# Fitting an antibody to a 4,5-dioxygenase

This site on a 4,5-dioxygenase from Pseudomonadota poses a mixed chemical problem. Its loops set lysine and arginine beside glycines that leave the backbone exposed, while nearby strands and helices offer hydrophobic side chains and aspartates. A binder has to cover nonpolar surface without stranding charged or polar groups away from water.

Target sequence: MTTPQRPVNSHTAYHAHIYFDEQSKALARRLCDASASEFGLKVGRFHEKLVGPHPCWSCQVTLGTRDFDRYIAWLEKNRQQLTVFIHPLTDDDVRDHTEFAYWLGDEIALNLDIFKAT

Starting antibody Fv: VH: EVQLVQSGAEVKKPGASVKVSCKASGYTNDKLDMHWVRQAPGQGLEWIGYIIPFIGYTTYRRKFQGRVTMTADTSTSTVYMELSSLRSEDTAVYYCARTGDNLELEHTMLYWGQGTLVTVSS VL: DVQVTQSPSSLSASVGDRVTITCRSSQSLSLNNGYNYLSWYLHKPGKAPQLLIYEASNRASGVPDRFSGSGSGTDFTLTISSLQPEDFATYYCQQYYLKTYTFGQGTKVEIK

Backbone model:
């Protein structure tokens, strides 16, 4: 058994994907709203459908090195049962979503096929 | 609404560098992507890259990697694109373009600067 | 890299004509969510480009109804239902799939 990798602030920019479903979407909405209002972060669409590599409904939050440590700590305190998938933004999408991936909560298999065969 | 005003035309020799500025005014938002696009005489539009001014994240088209640098001064709502090792083929009009504020337009180039002619001649 | 190719490269048309321009992508521009990451731009010499269509089929604010976009996946179409004098310009499709951005080579629409 492996110990989950703790998030490490070693990159310039990140996406945090807050995962949710029908039962948990009210909590997810509150986290997204607070990400914008309390942290001033860019918050994407609130997807009540599957998009991209994500196996769950999701909402994207964009953050940089300066906000990373405080935002991740806040997510840990406030996410409750939600899974949050965090990855850096580099020039290698596959590594971003595999080697550099960070998981708060249960890890869930991503659909990585969208990064293949271009 | 956002207005983008670019610095004036430049004439450069091969091997030099140029730094073009793009100042945003009106309803500004430094969390949105600022793109750079150019058009050489007789050619189509060519994407160069973008910067997210608030966090300093940049990505460049592979062709320009190593020659282009984008920076931002969020205190003045200004972004810069510097292109080094200029060649005659870099003669073009350079545009900055900011994406839209609403989420449907966050990846589209909605607001455009007036363009900056950069001429590279020996 | 994702390539997009327009057809035709140029065309001549009269005011009032219906004009159709196609754009084909080297790979699907649709995620599994139904969004199509393709835009259309209009460009006249001496002016900045202007956004016409985003997400394949949505008109940008202020764009006249005569402009429509359609298609999905790899095949996309811009239609001008009744060409007006101000529509003589070069048109570009542009993909924006997964942090990459590529313009087509352009389609010049000229007065016949």
């Amino acid at each position: 058994m492996t110990t989950p990798q703790r998030p490490v602030n070693s990159h310039t920019a990140y996406h945090a994907h807050i995962y949710f479903d029908e039962q948990s979407k009210a909590l997810a909405r509150r986290l997204c709203d607070a990400s914008a209002s309390e942290f001033g972060l860019k918050v994407g669409r609130f997807h009540e459908k599957l998009v991209g590599p994500h196996p769950c409904w999701s909402c994207q939050v964009t953050l940089g090195t300066r906000d990373f440590d405080r935002y991740i700590a806040w997510l840990e305190k406030n996410r409750q049962q939600l899974t949050v998938f965090i990855h850096p933004l580099t020039d290698d999408d596959v590594r971003d979503h595999t080697e550099f991936a960070y998981w708060l909560g249960d890890e869930i298999a991503l659909n990585l096929d969208i990064f293949k065969a271009t | 609404e956002v207005q983008l005003v670019q610095s004036g035309a430049e004439v450069k020799k091969p091997g030099a560098s140029v730094k073009v500025s793009c100042k945003a005014s009106g309803y500004t938002n430094d969390k949105l992507d600022m793109h750079w696009v150019r058009q050489a005489p007789g050619q189509g539009l060519e994407w160069i890259g973008y910067i997210i001014p608030f966090i300093g994240y940049t990505t460049y088209r592979r062709k320009f990697q190593g020659r282009v640098t984008m920076t931002a001064d969020t205190s003045t709502s200004t972004v810069y694109m510097e292109l080094s090792s200029l060649r005659s083929e870099d003669t073009a009009v350079y545009y900055c373009a900011r994406t839209g504020d609403n989420l449907e337009l966050e990846h589209t180039m909605l607001y455009w600067g007036q363009g900056t002619l950069v001429t590279v001649s020996s | 890299d994702v390539q997009v190719t327009q057809s035709p490269s140029s065309l001549s048309a009269s005011v009032g004509d219906r004009v159709t321009i196609t754009c084909r992508s080297s790979q699907s521009l649709s995620l599994n969510n139904g969004y199509n990451y393709l835009s259309w731009y209009l460009h006249k010499p001496g002016k900045a480009p202007q956004l016409l269509i985003y997400e394949a089929s949505n008109r940008a604010s202020g764009v006249p109804d005569r402009f429509s976009g359609s298609g999905s996946g790899t095949d996309f179409t811009l239609t001008i239902s009744s060409l007006q004098p101000e529509d003589f310009a070069t048109y570009y499709c542009q993909q924006y799939y997964l942090k990459t951005y590529t313009f087509g080579q352009g389609t010049k629409v000229e007065i016949k």

Residues are numbered sequentially along each chain, not by an antibody scheme. All structures and binding changes here are computed, with nothing measured at the bench. Each round mutates the best design so far, and only predicted improvements are kept.

## The central loops, CDR-H3 and CDR-L3

In round 1, heavy-chain Leu103 to Glu is expected to lower affinity, so leucine stays. This CDR-H3 residue rests against target Gly44 and Arg45. Glutamate keeps those contacts and adds a hydrogen bond from its backbone to Arg45, but forms no salt bridge. Its charge may lose water without gaining a partner.

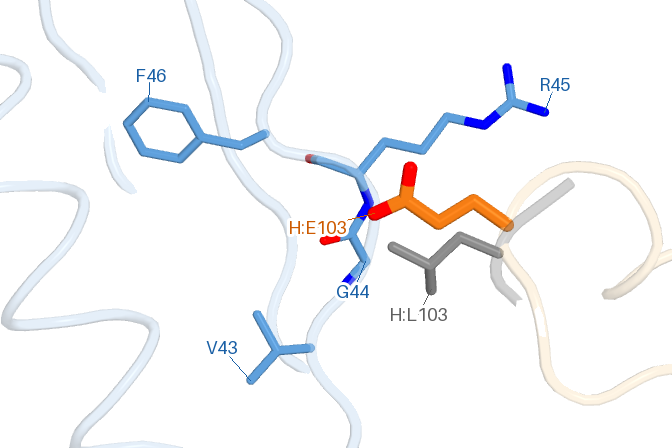
Heavy-chain Leu103 to Glu beside target Gly44 and Arg45, with the old side chain gray, the new one orange and target residues blue. Each close-up shows one of several predicted models, with close polar atoms joined by dashes; the text goes by what most predictions agree on, which may be fewer bonds.

If the binder is given light-chain Leu98 to Phe in round 2, it is predicted to bind better, and the mutation is kept. Both side chains lie against target Ile114 and Phe115 from CDR-L3, while light-chain Leu31 loses its contact with Ile114. A ring is compatible with this hydrophobic helical patch, but the contacts alone do not explain the gain.

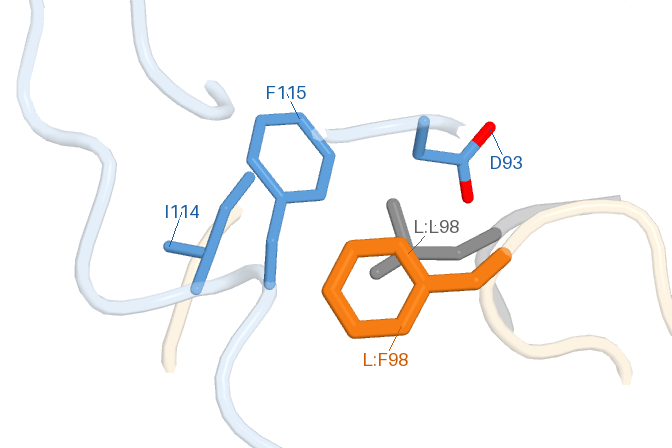
Light-chain Leu98 to Phe beside target Asp93, Ile114 and Phe115.

## The target's hydrophobic patches

With heavy-chain Tyr57 to Met in round 3, the modelled complex seems far more loosely bound, so tyrosine stays. Its ring, in CDR-H2, covers target Ala13 and Leu89, whereas the methionine variant cannot be placed reliably. A flexible chain may be a poor substitute for a broad, rigid ring.

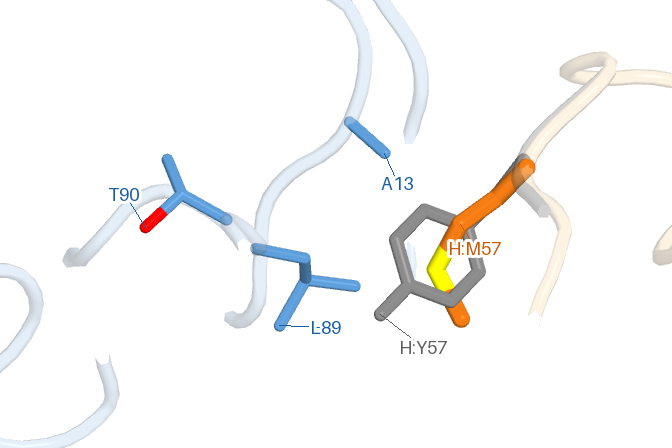
Heavy-chain Tyr57 to Met near target Ala13, Leu89 and Thr90.

In round 4, light-chain Phe98 to Arg is predicted to be affinity-reducing and is dropped. Arginine still meets target Phe115, but trades packing against Ile114 for a hydrogen bond to its backbone. That bond probably does not repay the cost of putting a charge on a nonpolar patch.

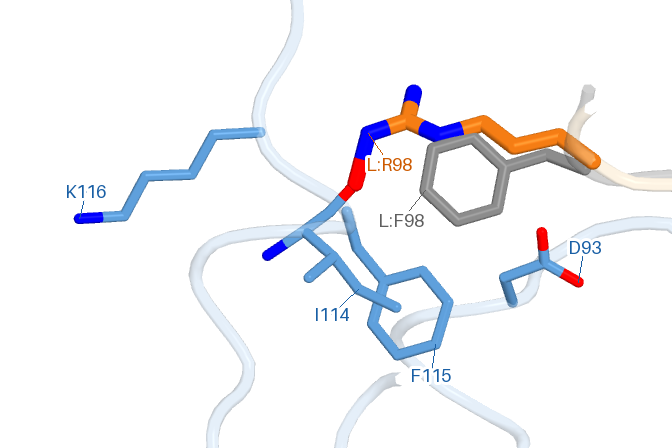
Light-chain Phe98 to Arg beside target Ile114, Phe115 and Lys116.

## Along the target's basic loop

Next to the best design so far, round 5's light-chain Tyr35 to Lys variant is predicted to bind far worse and is discarded. The CDR-L1 tyrosine lies across target Arg45, His47 and Lys49; with lysine, no dependable arrangement emerges. Losing the ring's fit is a plausible cause, perhaps compounded by repulsion between positive charges.

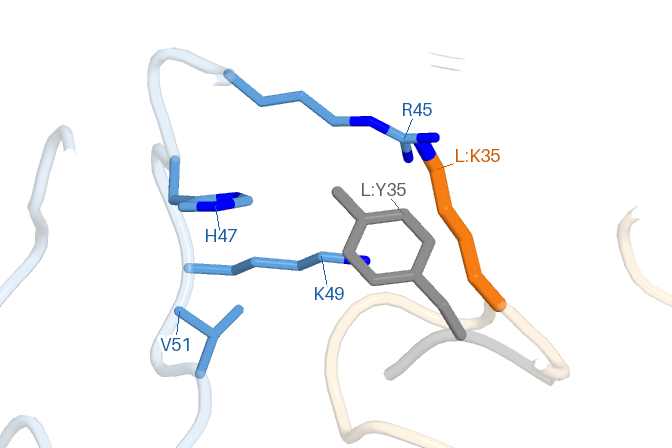
Light-chain Tyr35 to Lys, overlaid on the earlier design's pose, near target Arg45, His47 and Lys49.

In round 6, light-chain Asn32 to Tyr seems to help predicted binding and is carried forward. The CDR-L1 asparagine only grazes target Val51, Gly52 and Ile114. Tyrosine settles against Gly52 and Ile114, and its backbone hydrogen-bonds to that of Gly52. Light-chain Gly34 also gains a backbone hydrogen bond to target Lys49, although heavy-chain Ile55 loses touch with target Leu63. The ring may fill a gap and steady its loop.

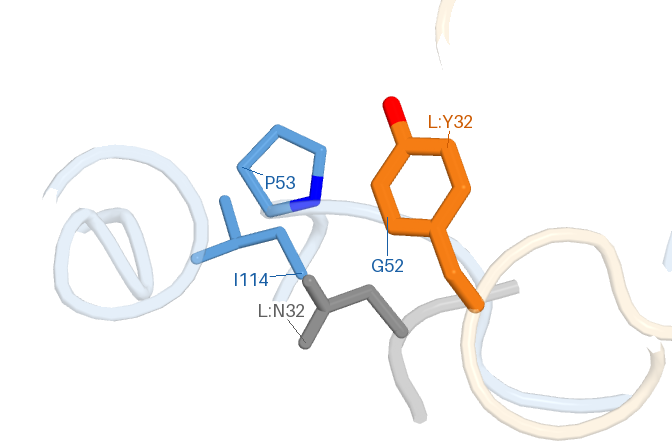
Light-chain Asn32 to Tyr beside target Gly52, Pro53 and Ile114.

In round 7, heavy-chain Glu104 to Asp is expected to leave affinity about the same, so glutamate stays. Either acid merely brushes target Arg45 from CDR-H3, so shortening the side chain probably has little to disturb.

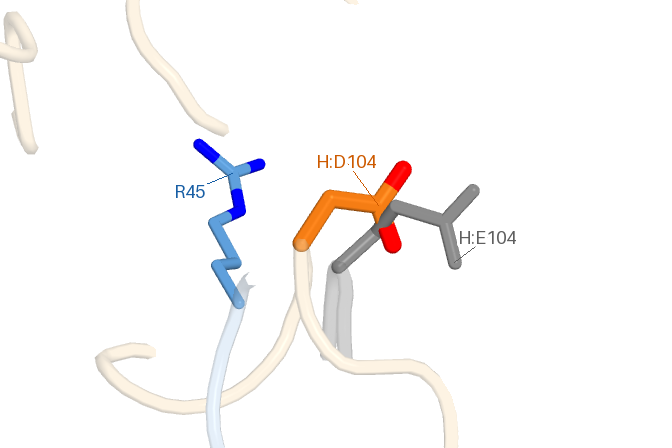
Heavy-chain Glu104 to Asp near target Arg45.

## The flanking loops, CDR-H2 and CDR-L1

Given heavy-chain Ile55 to Thr in round 8, the antibody is predicted to bind far worse, and isoleucine is retained. Isoleucine sits against Gly64 on a target strand. Threonine makes no lasting contact, and the antibody adopts a different pose. The smaller, more polar side chain probably covers this strand poorly.

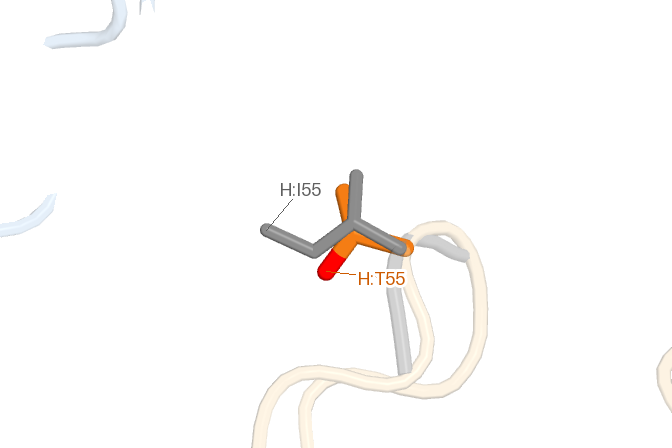
Heavy-chain Ile55 to Thr, with the old binder overlaid on the new pose and no target residue close enough to draw.

With light-chain Tyr35 to Trp in round 9, the computed complex seems more loosely bound, so tyrosine stays. Its packing against target Arg45, His47 and Lys49 disappears, and tryptophan finds no consistent partner. Being aromatic is apparently not enough, perhaps because the larger ring does not fit.

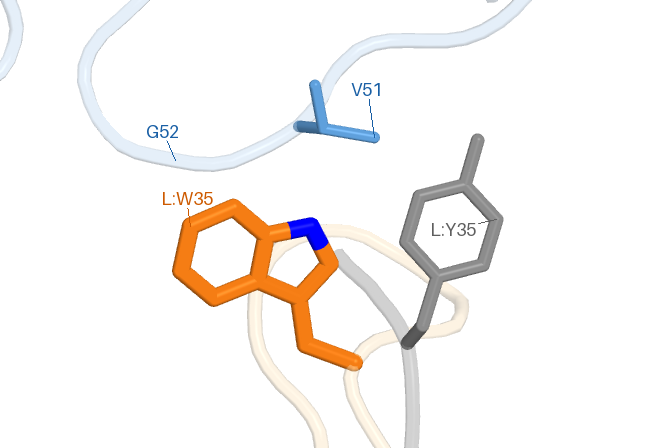
Light-chain Tyr35 to Trp, with the old binder overlaid on the new pose, near target Val51 and Gly52.

In round 10, light-chain Tyr32 to Ser is predicted to be strongly affinity-reducing and is rejected. Tyrosine pairs with the backbone of target Gly52 and leans on Gly52 and Ile114, while the serine variant's placement is uncertain. Serine has the same backbone atoms, which suggests that the ring is what holds them in position.

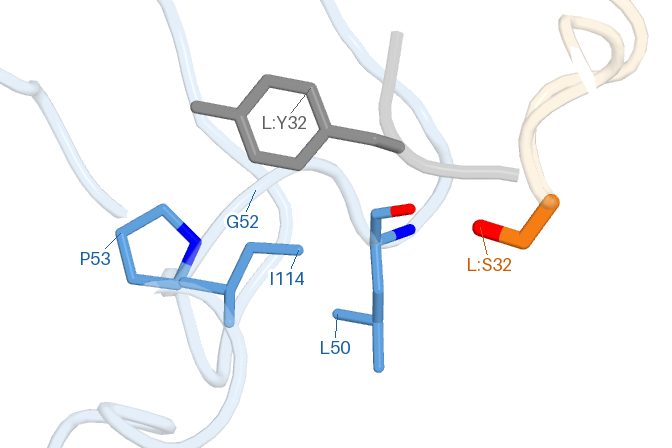
Light-chain Tyr32 to Ser, overlaid on the earlier design's pose, near target Gly52, Pro53 and Ile114.

Round 11 repeats light-chain Tyr35 to Lys, and next to the best design so far, the variant is again predicted to bind far worse. Tyrosine's contacts with target Arg45, His47 and Lys49 give way to an unresolved arrangement. Having light-chain Tyr32 nearby does not appear to compensate, and Tyr35 stays.

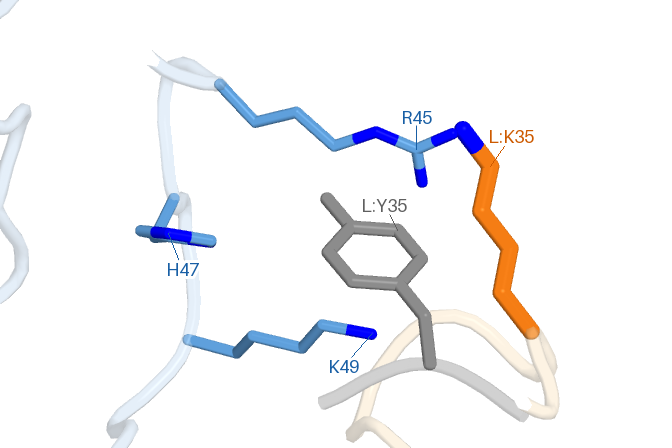
Light-chain Tyr35 to Lys, superimposed on the earlier design's pose, beside target Arg45, His47 and Lys49.

In round 12, heavy-chain Ile52 to Leu seems to help modelled binding and is kept. The CDR-H2 isoleucine scarcely reaches target Thr62, whereas leucine rests against target Lys42. Heavy-chain Lys31 gains packing and a backbone hydrogen bond with that same lysine, and heavy-chain Phe54 shifts from target Arg66 to Leu41. Moving the side chain's branch point may let its neighbours settle more closely around this target loop.

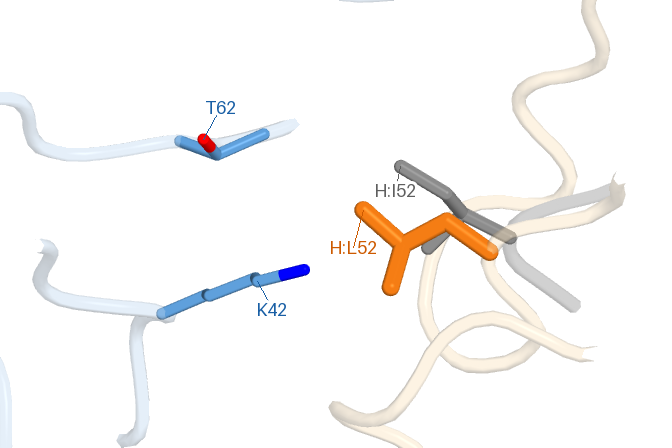
Heavy-chain Ile52 to Leu beside target Lys42 and Thr62.

In round 13, heavy-chain Tyr57 to Ala is expected to lower affinity and is dropped. Alanine loses target Leu89 and only skims Ala13, while heavy-chain Phe54 loses target Leu41. This again suggests that the ring's coverage matters. The contacts do not explain why methionine, tried in an earlier design, costs more.

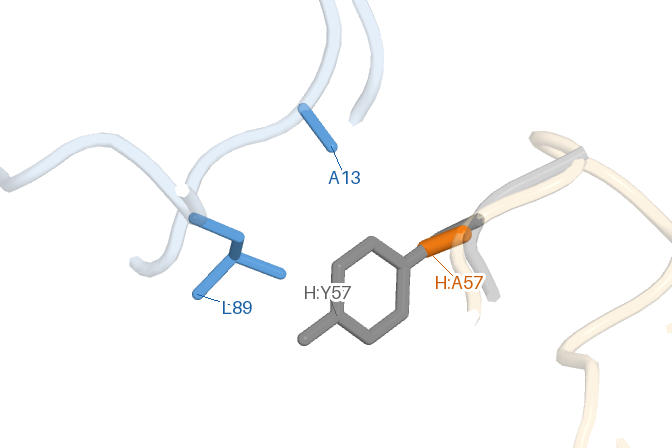
Heavy-chain Tyr57 to Ala near target Ala13 and Leu89.

## The target's helices and strands

If given light-chain Phe98 to Leu in round 14, the antibody is expected to bind much as before, so phenylalanine stays. The ring now contacts only target Phe115, while leucine reaches Phe115 and Thr118. Phenylalanine's advantage in round 2 may therefore depend on the surrounding residues, which have since changed.

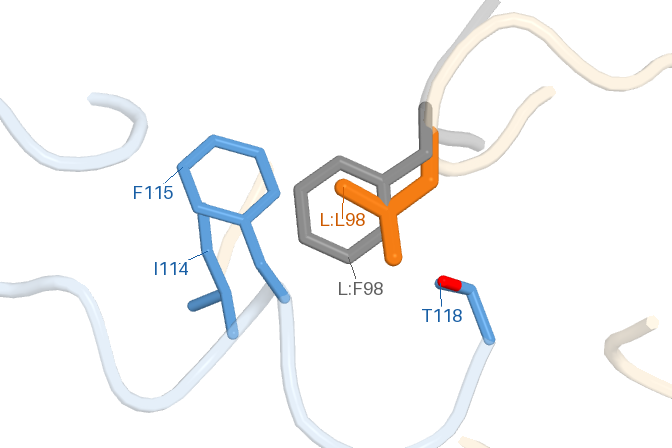
Light-chain Phe98 to Leu beside target Ile114, Phe115 and Thr118.

With heavy-chain Ile55 to Trp in round 15, the modelled complex seems more loosely bound, and isoleucine remains. Isoleucine covers target Leu63 and Gly64, whereas tryptophan spreads over Lys42, Thr62 and Leu63. Heavy-chain Lys31 and Leu52 both lose their hold on target Lys42, so the bulky ring appears to displace useful neighbours.

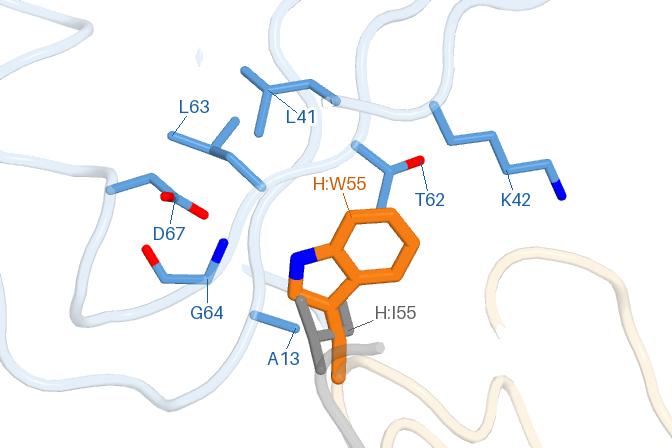
Heavy-chain Ile55 to Trp among target Lys42, Thr62, Leu63 and Gly64.

In round 16, light-chain Phe98 to Tyr is predicted to be roughly affinity-neutral and is not adopted. Tyrosine keeps the contact with target Phe115 and also touches Asp93. The added hydroxyl seems to be accommodated without offering a net benefit.

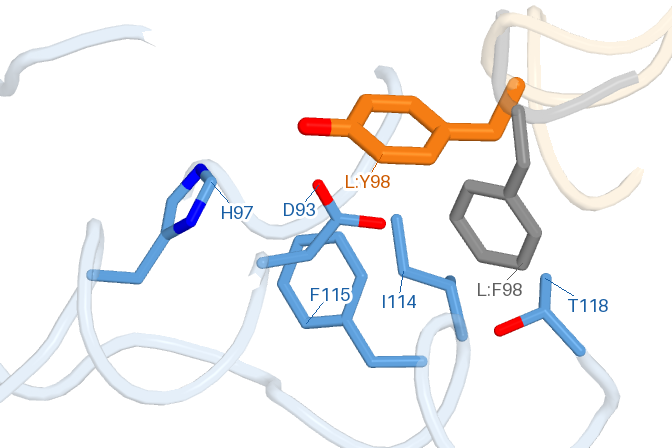
Light-chain Phe98 to Tyr beside target Asp93, Ile114 and Phe115.

Next to the best design so far, round 17's light-chain Lys99 to Arg variant is predicted to bind about equally well, so lysine stays. Both form a salt bridge from CDR-L3 to target Asp93, and arginine adds a hydrogen bond to the backbone of target Thr90. The shared positive charge probably matters more than that extra bond.

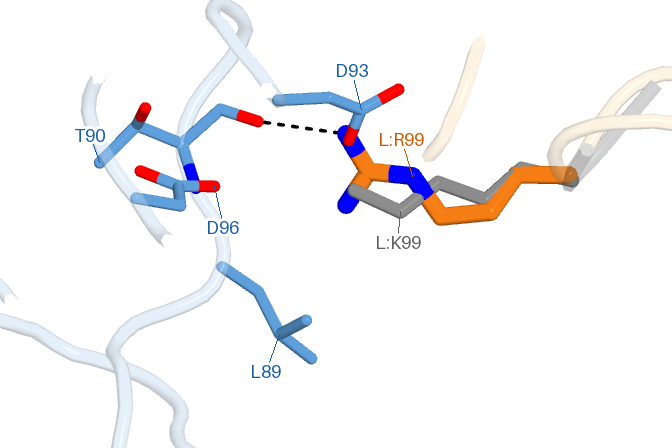
Light-chain Lys99 to Arg beside target Thr90, Asp93 and Asp96.

## The whole interface

The best design overall comes from round 12 and carries heavy-chain Ile52 to Leu, light-chain Asn32 to Tyr and light-chain Leu98 to Phe. It is predicted to bind far better than the starting antibody, and its interface is modelled with confidence.

Final sequence: VH: EVQLVQSGAEVKKPGASVKVSCKASGYTNDKLDMHWVRQAPGQGLEWIGYILPFIGYTTYRRKFQGRVTMTADTSTSTVYMELSSLRSEDTAVYYCARTGDNLELEHTMLYWGQGTLVTVSS VL: DVQVTQSPSSLSASVGDRVTITCRSSQSLSLYNGYNYLSWYLHKPGKAPQLLIYEASNRASGVPDRFSGSGSGTDFTLTISSLQPEDFATYYCQQYYFKTYTFGQGTKVEIK

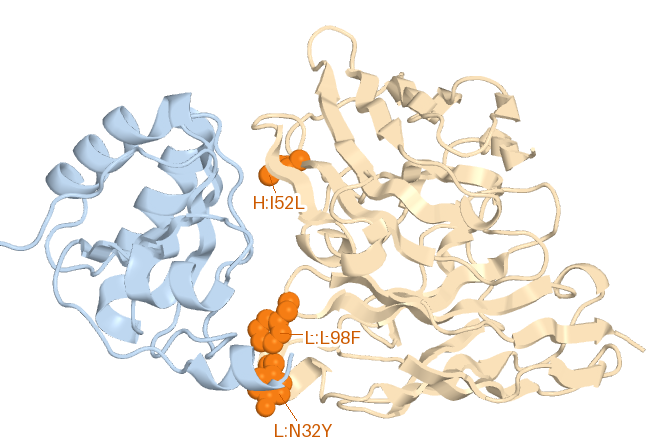
The final complex, with the target pale blue, the binder pale orange and the side chains that differ from the start as orange spheres.

On the heavy chain, the predictions favor leucine at position 52 against target Lys42, a medium-sized hydrophobic isoleucine at 55 over Leu63 and Gly64, and tyrosine at 57 over Ala13 and Leu89. Leucine is preferred to glutamate at 103, even beside target Arg45. Heavy-chain Lys31, Asp33 and Phe54 also surround target Lys42, Asp33 through a salt bridge, although no round tests them.

On the light chain, the predictions favor tyrosine at 32 by target Gly52 and Ile114, and tyrosine at 35 across Arg45, His47 and Lys49. Position 98 accepts phenylalanine, leucine or tyrosine against target Phe115, and 99 accepts lysine or arginine opposite Asp93. The untested light-chain Tyr37 and Glu55 give target Arg45 polar partners.

The predictions argue against placing charges at the packing positions heavy-chain 103 and light-chain 35 and 98, removing the rings at heavy-chain 57 or light-chain 32, shrinking heavy-chain 55 to threonine, and crowding heavy-chain 55 or light-chain 35 with tryptophan.